A binder for this target, an RNA polymerase sigma factor 70 region 4 type 2 domain-containing protein from unclassified Chloroflexota, faces a problem of mixed chemistry. The largely helical site sets leucines, valines and a tyrosine among acidic and basic side chains. Covering the greasy groups can release ordered water, but burying a charge without a partner is costly. All structures and changes in binding described here are predictions, with no measurement behind them.

Target sequence: MSAYVREAYRLTDRDLVRAAQAGDEHALDALLRALADELLPLASALAGASADADVLVGDTLSRVYERLTDLREPGAASGWARRVLVRRFIDGRRWSLRRPTYRLDAVTVAAELGTRPELIDLRDAVRDLRREDRALLVLHYWQGLSIAECARELGVPDGTAKSRLAKALERLRRRLGEADR

Starting nanobody sequence: DVQLVESGGGLVQPGGSLRLSCAASGRSFVIYGMGWFRQAPGKEREFVVAISLTTTYNDAVSLEGRFTISRDNAKNTVYLQINSLRPEDTAVYYCASGFIGRIRRPGVPGDYQYWGQGTLVTVSS

The two are predicted to dock like this:
């Protein structure tokens, strides 16, 4: 994708955000739909189960909806929404209180989104990590953030993020190596 | 806020099928979970099915898999497909909505913020 094409997409995104901030109903709905599509893969990687991913994205979009006019730089909307989602996930001990009261027959239509069956072993190993370590791995390896960027999003010093990443990788190697035996 | 309008109810024979629609108006449809409830005369409102972004919630054992919810975000509409209709399915069917992040118990009416006026389904021999 050429730099010109990427820049055109960014200008469109900025115009959409500005229109939504100004109260345009259609722009707001389009923005929230675009953010949902963007956030669902990340939420699935973090939360694992599709019901938990849905709740995480829904809570994030509700906060974006409430605070969109506070966003000073329209071009930062996607990064801002991602940061909100990650913070909500890390605080997620509260999410255990949101378990459905009914037995779930999860007829999931997430075949286009989230983790595919061919990655089940890795997904299970990542799911067993502490929430902070899982967020760090997902942000760094799947979202492409530098360690410094991850540290800022997690609210920890750079050295702490680096050491946590190394430990998380070692735990993954051990678990995946054991599964191969 | 959000307005919900159900349609598609009517008189059907046992064994038939029916598709109900719930059109939502207002902005931010994507951040709302949607549910279907029903209320037979003289009975309490009862949970049928619900849907969030991608996940559905139902009691397939109790309803024997006869009720299916789907969602069309482009049309801001949810659907309830009812198959193998029985006289016991006679009820007013209500569409309900609330923020996905705040519906903790999809089967509990009190967790939903907005309700439609209902559409009557009558199953008679």

Residues are numbered sequentially along each chain, not by an antibody scheme. At the start, the binder's first loop, CDR1, lies against the target's Leu32, Leu61 and Tyr65. CDR2 hydrogen-bonds to target Asp54, CDR3 reaches target Gly58, and the framework hydrogen-bonds to target Arg33. Every substitution is made in the binder, on the best design so far.

## Step 1: positions 28 and 106

With glutamine in place of Ser28 and alanine in place of Pro106, the design ranks about level with the start, which is retained. In CDR1, Gln28 keeps serine's contact with target Tyr65, adds Leu28 and Leu32, and hydrogen-bonds to Glu25. In CDR3, Ala106 forms a backbone hydrogen bond with target Ser96. The pose shifts, however, and binder Thr55 loses its bond to the target's Ser50 backbone, so gains and losses may cancel.

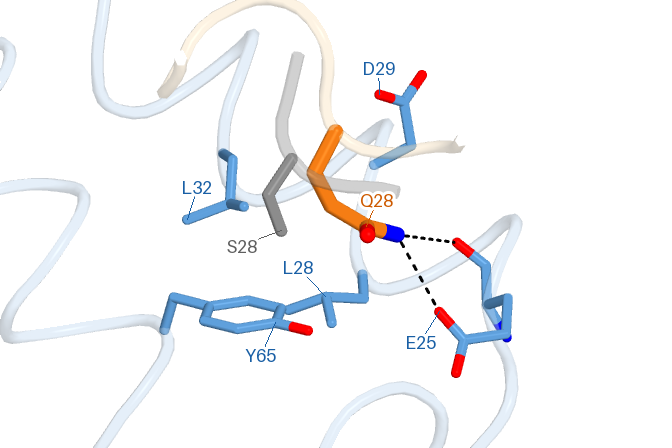
Glutamine in place of Ser28 near target Glu25, Leu28 and Tyr65, with the old side chain gray, the new one orange and the target blue. Only one of the repeated predictions is pictured each time, with dashes for its possible hydrogen bonds; a bond that most other predictions lack is treated as absent in the text.

## Step 2: positions 52 and 55

Aspartate in place of Ser52 and isoleucine in place of Thr55 send predicted affinity sharply down. Both original CDR2 residues hydrogen-bond to target Asp54, and the variant has no reliable pose. Aspartate plausibly repels that carboxylate, while isoleucine lacks threonine's hydroxyl.

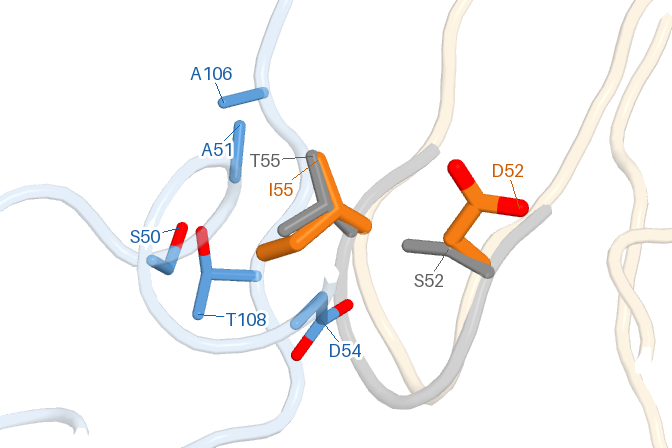
Aspartate at 52 and isoleucine at 55, overlaid on the earlier pose near target Ser50, Ala51 and Asp54.

## Step 3: positions 53 and 101

A variant with asparagine in place of Leu53 and glutamate in place of Gly101 ranks lower. It cannot be docked with confidence. Asparagine may be too polar for target Val57, which the leucine covers, and glutamate would bring a like charge toward target Asp59.

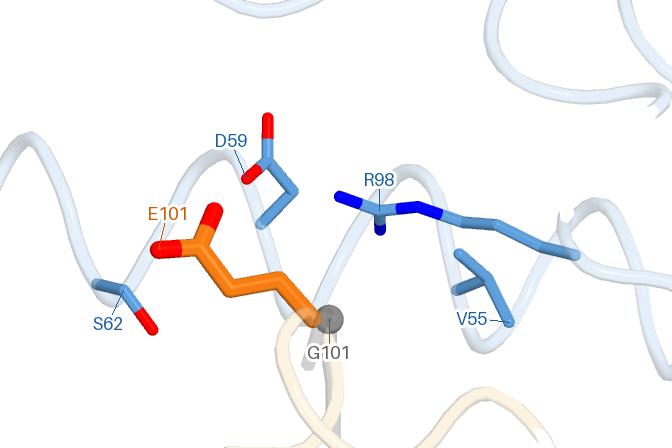
Glutamate in place of Gly101, overlaid on the earlier pose near target Val55, Asp59 and Arg98.

## Step 4: positions 31 and 99

Serine goes in place of Ile31 and histidine in place of Phe99, and predicted affinity falls. Ile31 rests on target Leu61 and Tyr65, whereas Phe99 only grazes target Ser62. The new pose is uncertain, but a small polar serine would probably leave that hydrophobic patch uncovered.

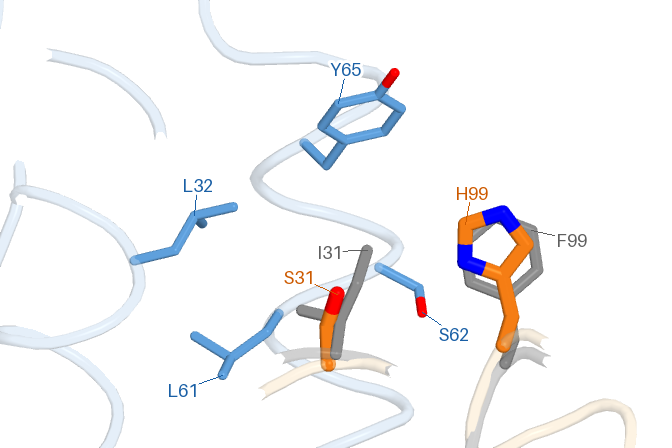
Serine at 31 and histidine at 99, overlaid on the earlier pose near target Leu61, Ser62 and Tyr65.

## Step 5: position 105

Glutamine in place of Arg105 leaves the ranking essentially unchanged, and the starting design stays. Arginine's packing against target Thr101 fades to a light touch, suggesting that this CDR3 contact and its charge contribute little.

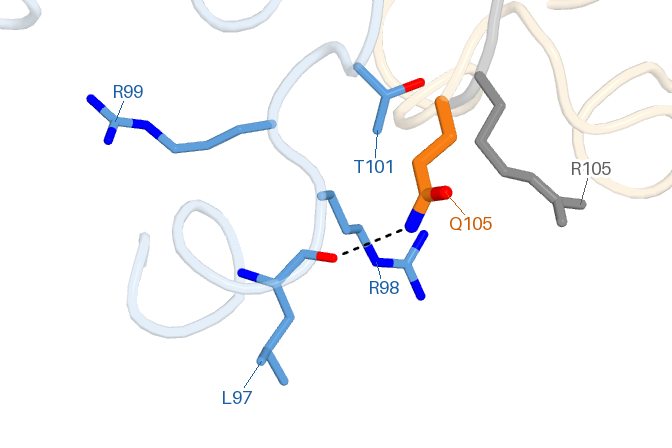
Glutamine in place of Arg105 near target Leu97, Arg99 and Thr101.

## Step 6: positions 28 and 57

With phenylalanine in place of Ser28 and tryptophan in place of Tyr57, predicted affinity rises, and both are carried forward. Trp57 trades target Leu104 for Ala51 and Tyr102. Phe28 only brushes target Asp29, but neighbouring binder Phe29 now settles on target Leu28, Asp29 and Leu32. Extra buried aromatic surface is a likely reason, though the credit cannot be divided.

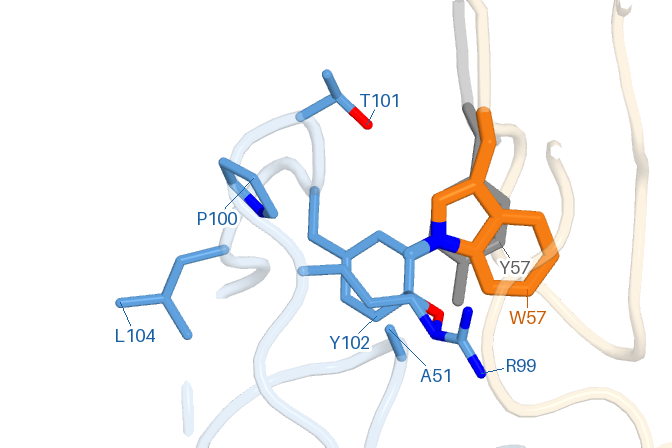
Tryptophan in place of Tyr57 near target Ala51, Tyr102 and Leu104.

## Step 7: positions 28 and 99

The design ranks lower with threonine in place of Phe28 and histidine in place of Phe99. Thr28 takes over target Leu28, Asp29 and Leu32 from binder Phe29, perhaps covering them less well than a ring does. His99, like phenylalanine, merely skims target Ser62.

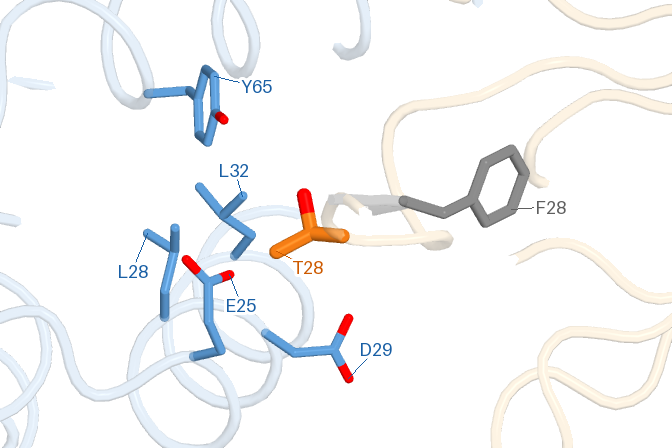
Threonine in place of Phe28 near target Leu28, Asp29 and Leu32.

## Step 8: positions 58, 101 and 104

Phenylalanine in place of Asn58, leucine in place of Gly101 and glutamine in place of Arg104 together rank far lower. Beforehand, Asn58 has no stable contact, Gly101 lies lightly against the target, and Arg104 hydrogen-bonds to the backbone of target Trp95. With no dependable pose afterwards, the cause remains open.

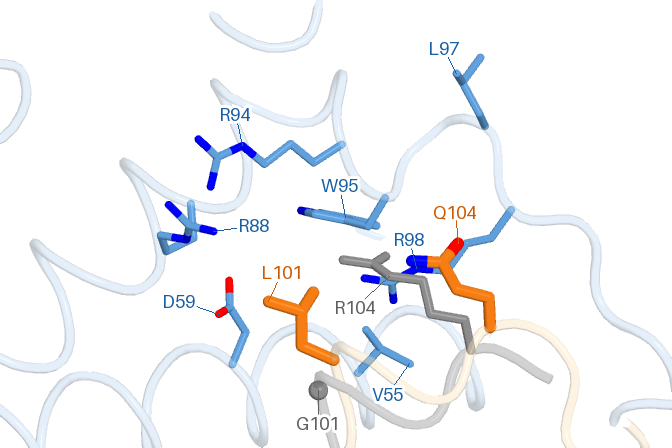
Leucine at 101 and glutamine at 104, with target Val55, Asp59 and Trp95.

## Step 9: positions 99 and 105

Predicted affinity falls with tyrosine in place of both Phe99 and Arg105. Tyr99 only grazes target Ser62 and Tyr65, and position 105 moves from target Arg99 to Pro100. Binder Val30 also loses a backbone hydrogen bond to target Asp29, which may matter more than either local change.

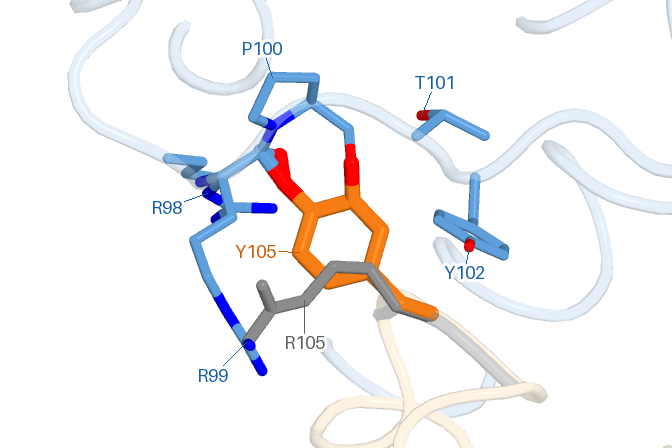
Tyrosine in place of Arg105 near target Arg99 and Pro100, with the old binder overlaid on the new pose.

## Step 10: positions 28 and 53

Proline in place of Phe28, paired with valine in place of Leu53, ranks much lower. No trustworthy pose emerges. Proline restricts the CDR1 backbone and removes an amide hydrogen, while the shorter valine may fall short of target Val57.

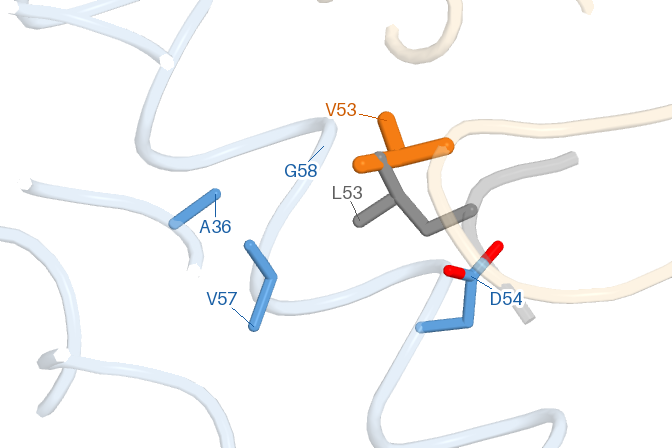
Valine in place of Leu53 near target Asp54 and Val57.

## Step 11: positions 31, 52 and 101

Leucine in place of Ile31, tyrosine in place of Ser52 and methionine in place of Gly101 rank higher, and all three are kept. Leu31 stays on target Leu61. Tyr52 gives up serine's hydrogen bond but lies against target Asp54 and Val55, and Met101 packs against target Asp59, which glycine hardly reached. As the pose shifts, binder Phe28 displaces Phe29 on target Leu28 and Asp29 and also meets Glu25. Fuller coverage by uncharged side chains may explain the joint gain.

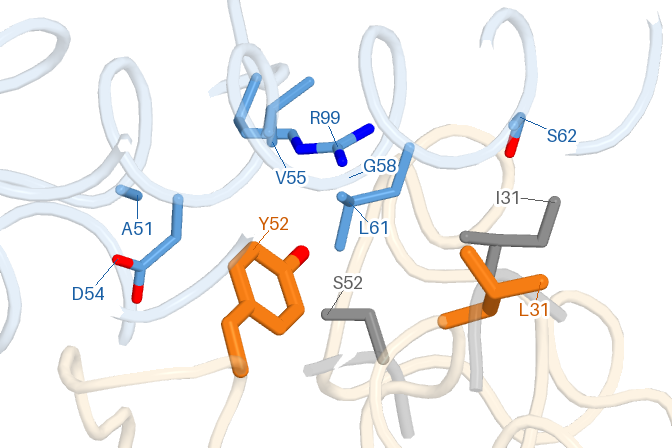
Leucine at 31 and tyrosine at 52 near target Asp54, Val55 and Leu61.

## Step 12: positions 52 and 105

With aspartate in place of Tyr52 and valine in place of Arg105, predicted affinity drops steeply. Tyr52 had covered target Asp54 and Val55, Arg105 had touched target Tyr102, and the variant lacks a convincing pose. As in step 2, repulsion from target Asp54 is a reasonable suspect, although aspartate again comes with another substitution.

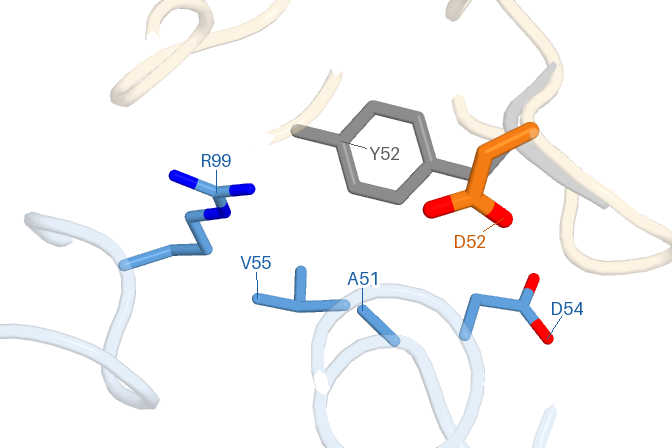
Aspartate in place of Tyr52, overlaid on the earlier pose near target Asp54 and Val55.

## Step 13: positions 53 and 59

Isoleucine in place of Leu53 and methionine in place of Asp59 rank lower. Ile53 preserves leucine's contacts with target Asp54 and Val57, and binder position 59 stays off the target, so the contacts do not explain the loss.

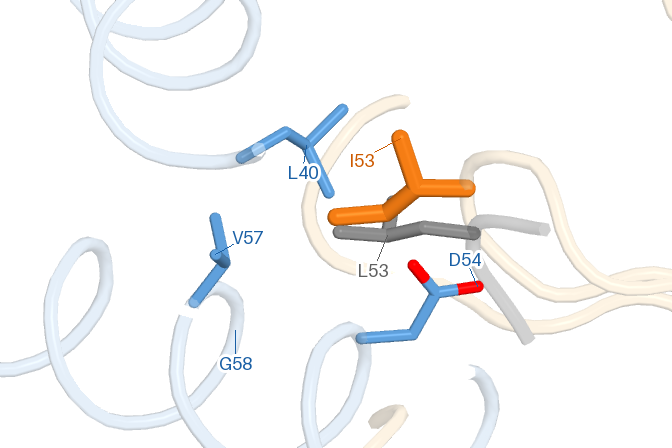
Isoleucine in place of Leu53 near target Leu40, Asp54 and Val57.

## Step 14: position 33

Leucine in place of Gly33 raises predicted affinity and joins the best design so far. Neither residue makes lasting contact with the target, yet the pose shifts. This lone CDR1 substitution may act indirectly, by bracing the binder's loops.

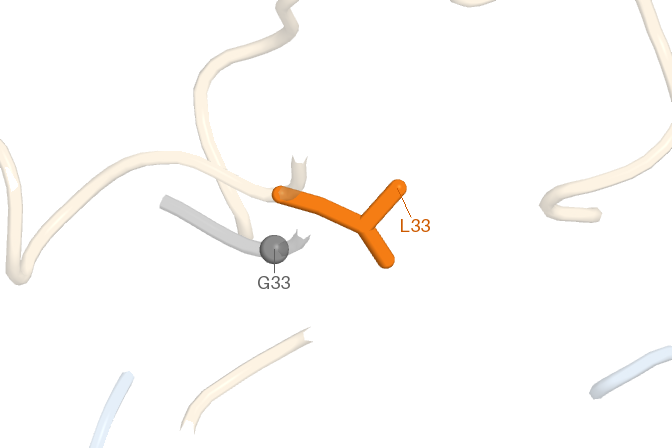
Leucine in place of Gly33, with no target residue close enough to draw.

## Step 15: positions 28 and 100

Isoleucine in place of Phe28 and glutamine in place of Ile100 bring a large fall in predicted affinity. Ile28 reaches target Leu28, Leu32 and Tyr65 but loses Glu25 and the backbone hydrogen bond to Asp29. Gln100 only brushes target Gly58, where isoleucine sat closely. Glycine leaves a helix surface exposed, and a nonpolar partner probably suits it better.

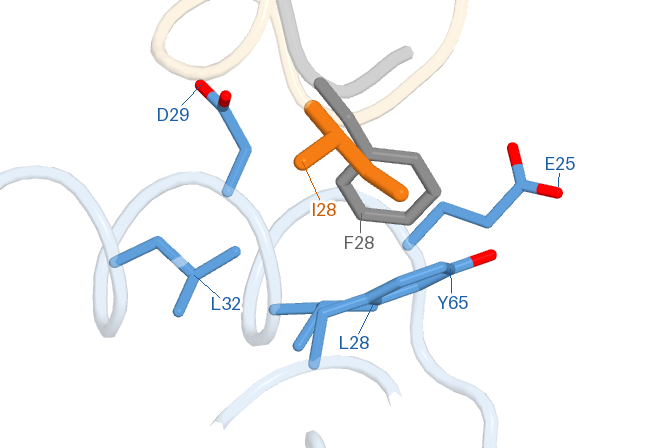
Isoleucine in place of Phe28 near target Glu25, Asp29 and Tyr65.

## Step 16: positions 55, 103 and 104

The design ranks far lower with leucine in place of Thr55 and tryptophan in place of both Ile103 and Arg104. Leu55 still touches target Ala51 and Asp54 but loses threonine's hydrogen bonds to Asp54. Trp103 gains target Arg99, while Trp104 makes only glancing contact. The pose shifts, and binder Tyr52 and Met101 leave target Asp54 and Asp59. Added bulk seems a poor exchange for the polar anchor.

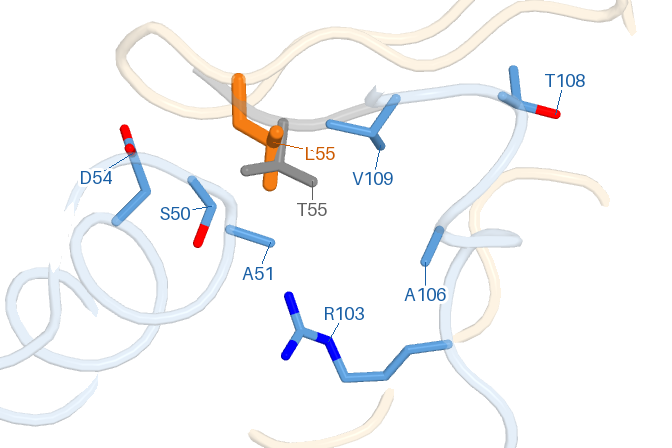
Leucine in place of Thr55 near target Ser50, Ala51 and Asp54.

## Step 17: positions 29 and 102

Leucine in place of Phe29 and lysine in place of Arg102 leave predicted affinity about where it was, and neither is kept. Position 29 now only skirts target Asp29 and Arg33 with either side chain, and position 102 has no steady partner. Binder Asn73 loses its backbone hydrogen bond to target Arg33 without evident cost.

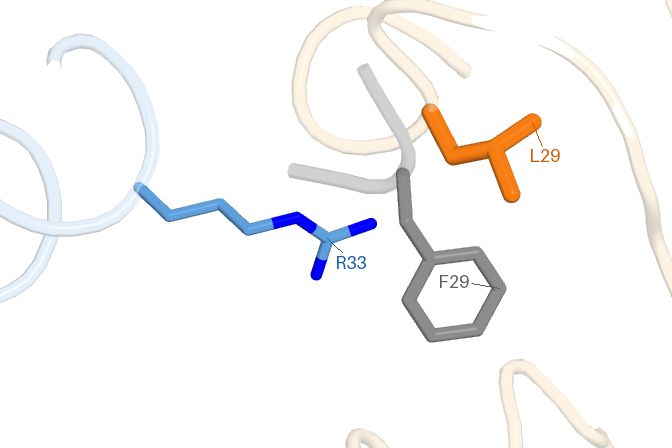
Leucine in place of Phe29 near target Arg33.

## What the target asks of a binder

The best design overall comes from step 14. It carries Phe28, Leu31, Leu33, Tyr52, Trp57 and Met101, ranks far higher than the start, and has a confidently predicted interface.

Final nanobody sequence: DVQLVESGGGLVQPGGSLRLSCAASGRFFVLYLMGWFRQAPGKEREFVVAIYLTTTWNDAVSLEGRFTISRDNAKNTVYLQINSLRPEDTAVYYCASGFIMRIRRPGVPGDYQYWGQGTLVTVSS

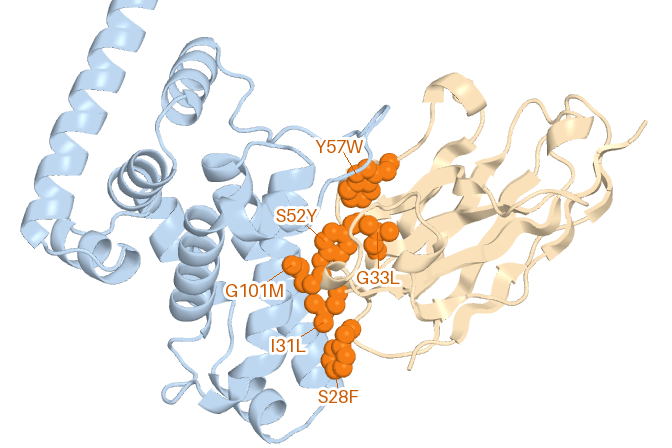
The final complex, with the target pale blue, the binder pale orange and side chains that differ from the start as orange spheres.

The predictions favor a polar anchor surrounded by uncharged packing, though most substitutions were tested only in combination. The anchor is binder Thr54 and Thr55, whose hydroxyls and backbone hydrogen-bond to target Asp54, flanked by Tyr52, Leu53 and Trp57. In CDR1, they favor an aromatic ring at 28 and aliphatic side chains at 30 and 31, covering target Leu28, Leu32, Leu61 and Tyr65. In CDR3, nonpolar Phe99, Ile100 and Met101 meet target Ser62, Gly58 and Asp59. Framework Asn76 hydrogen-bonds to target Arg33, and leucine at binder position 33 helps without direct contact.

The predictions argue against acidic residues at binder positions 52 and 101, hydrophobic replacements for Thr55, and polar residues at 31, 53 or 100. Size alone is no guide, since variants with tryptophans at 103 and 104 or tyrosines at 99 and 105 also rank lower.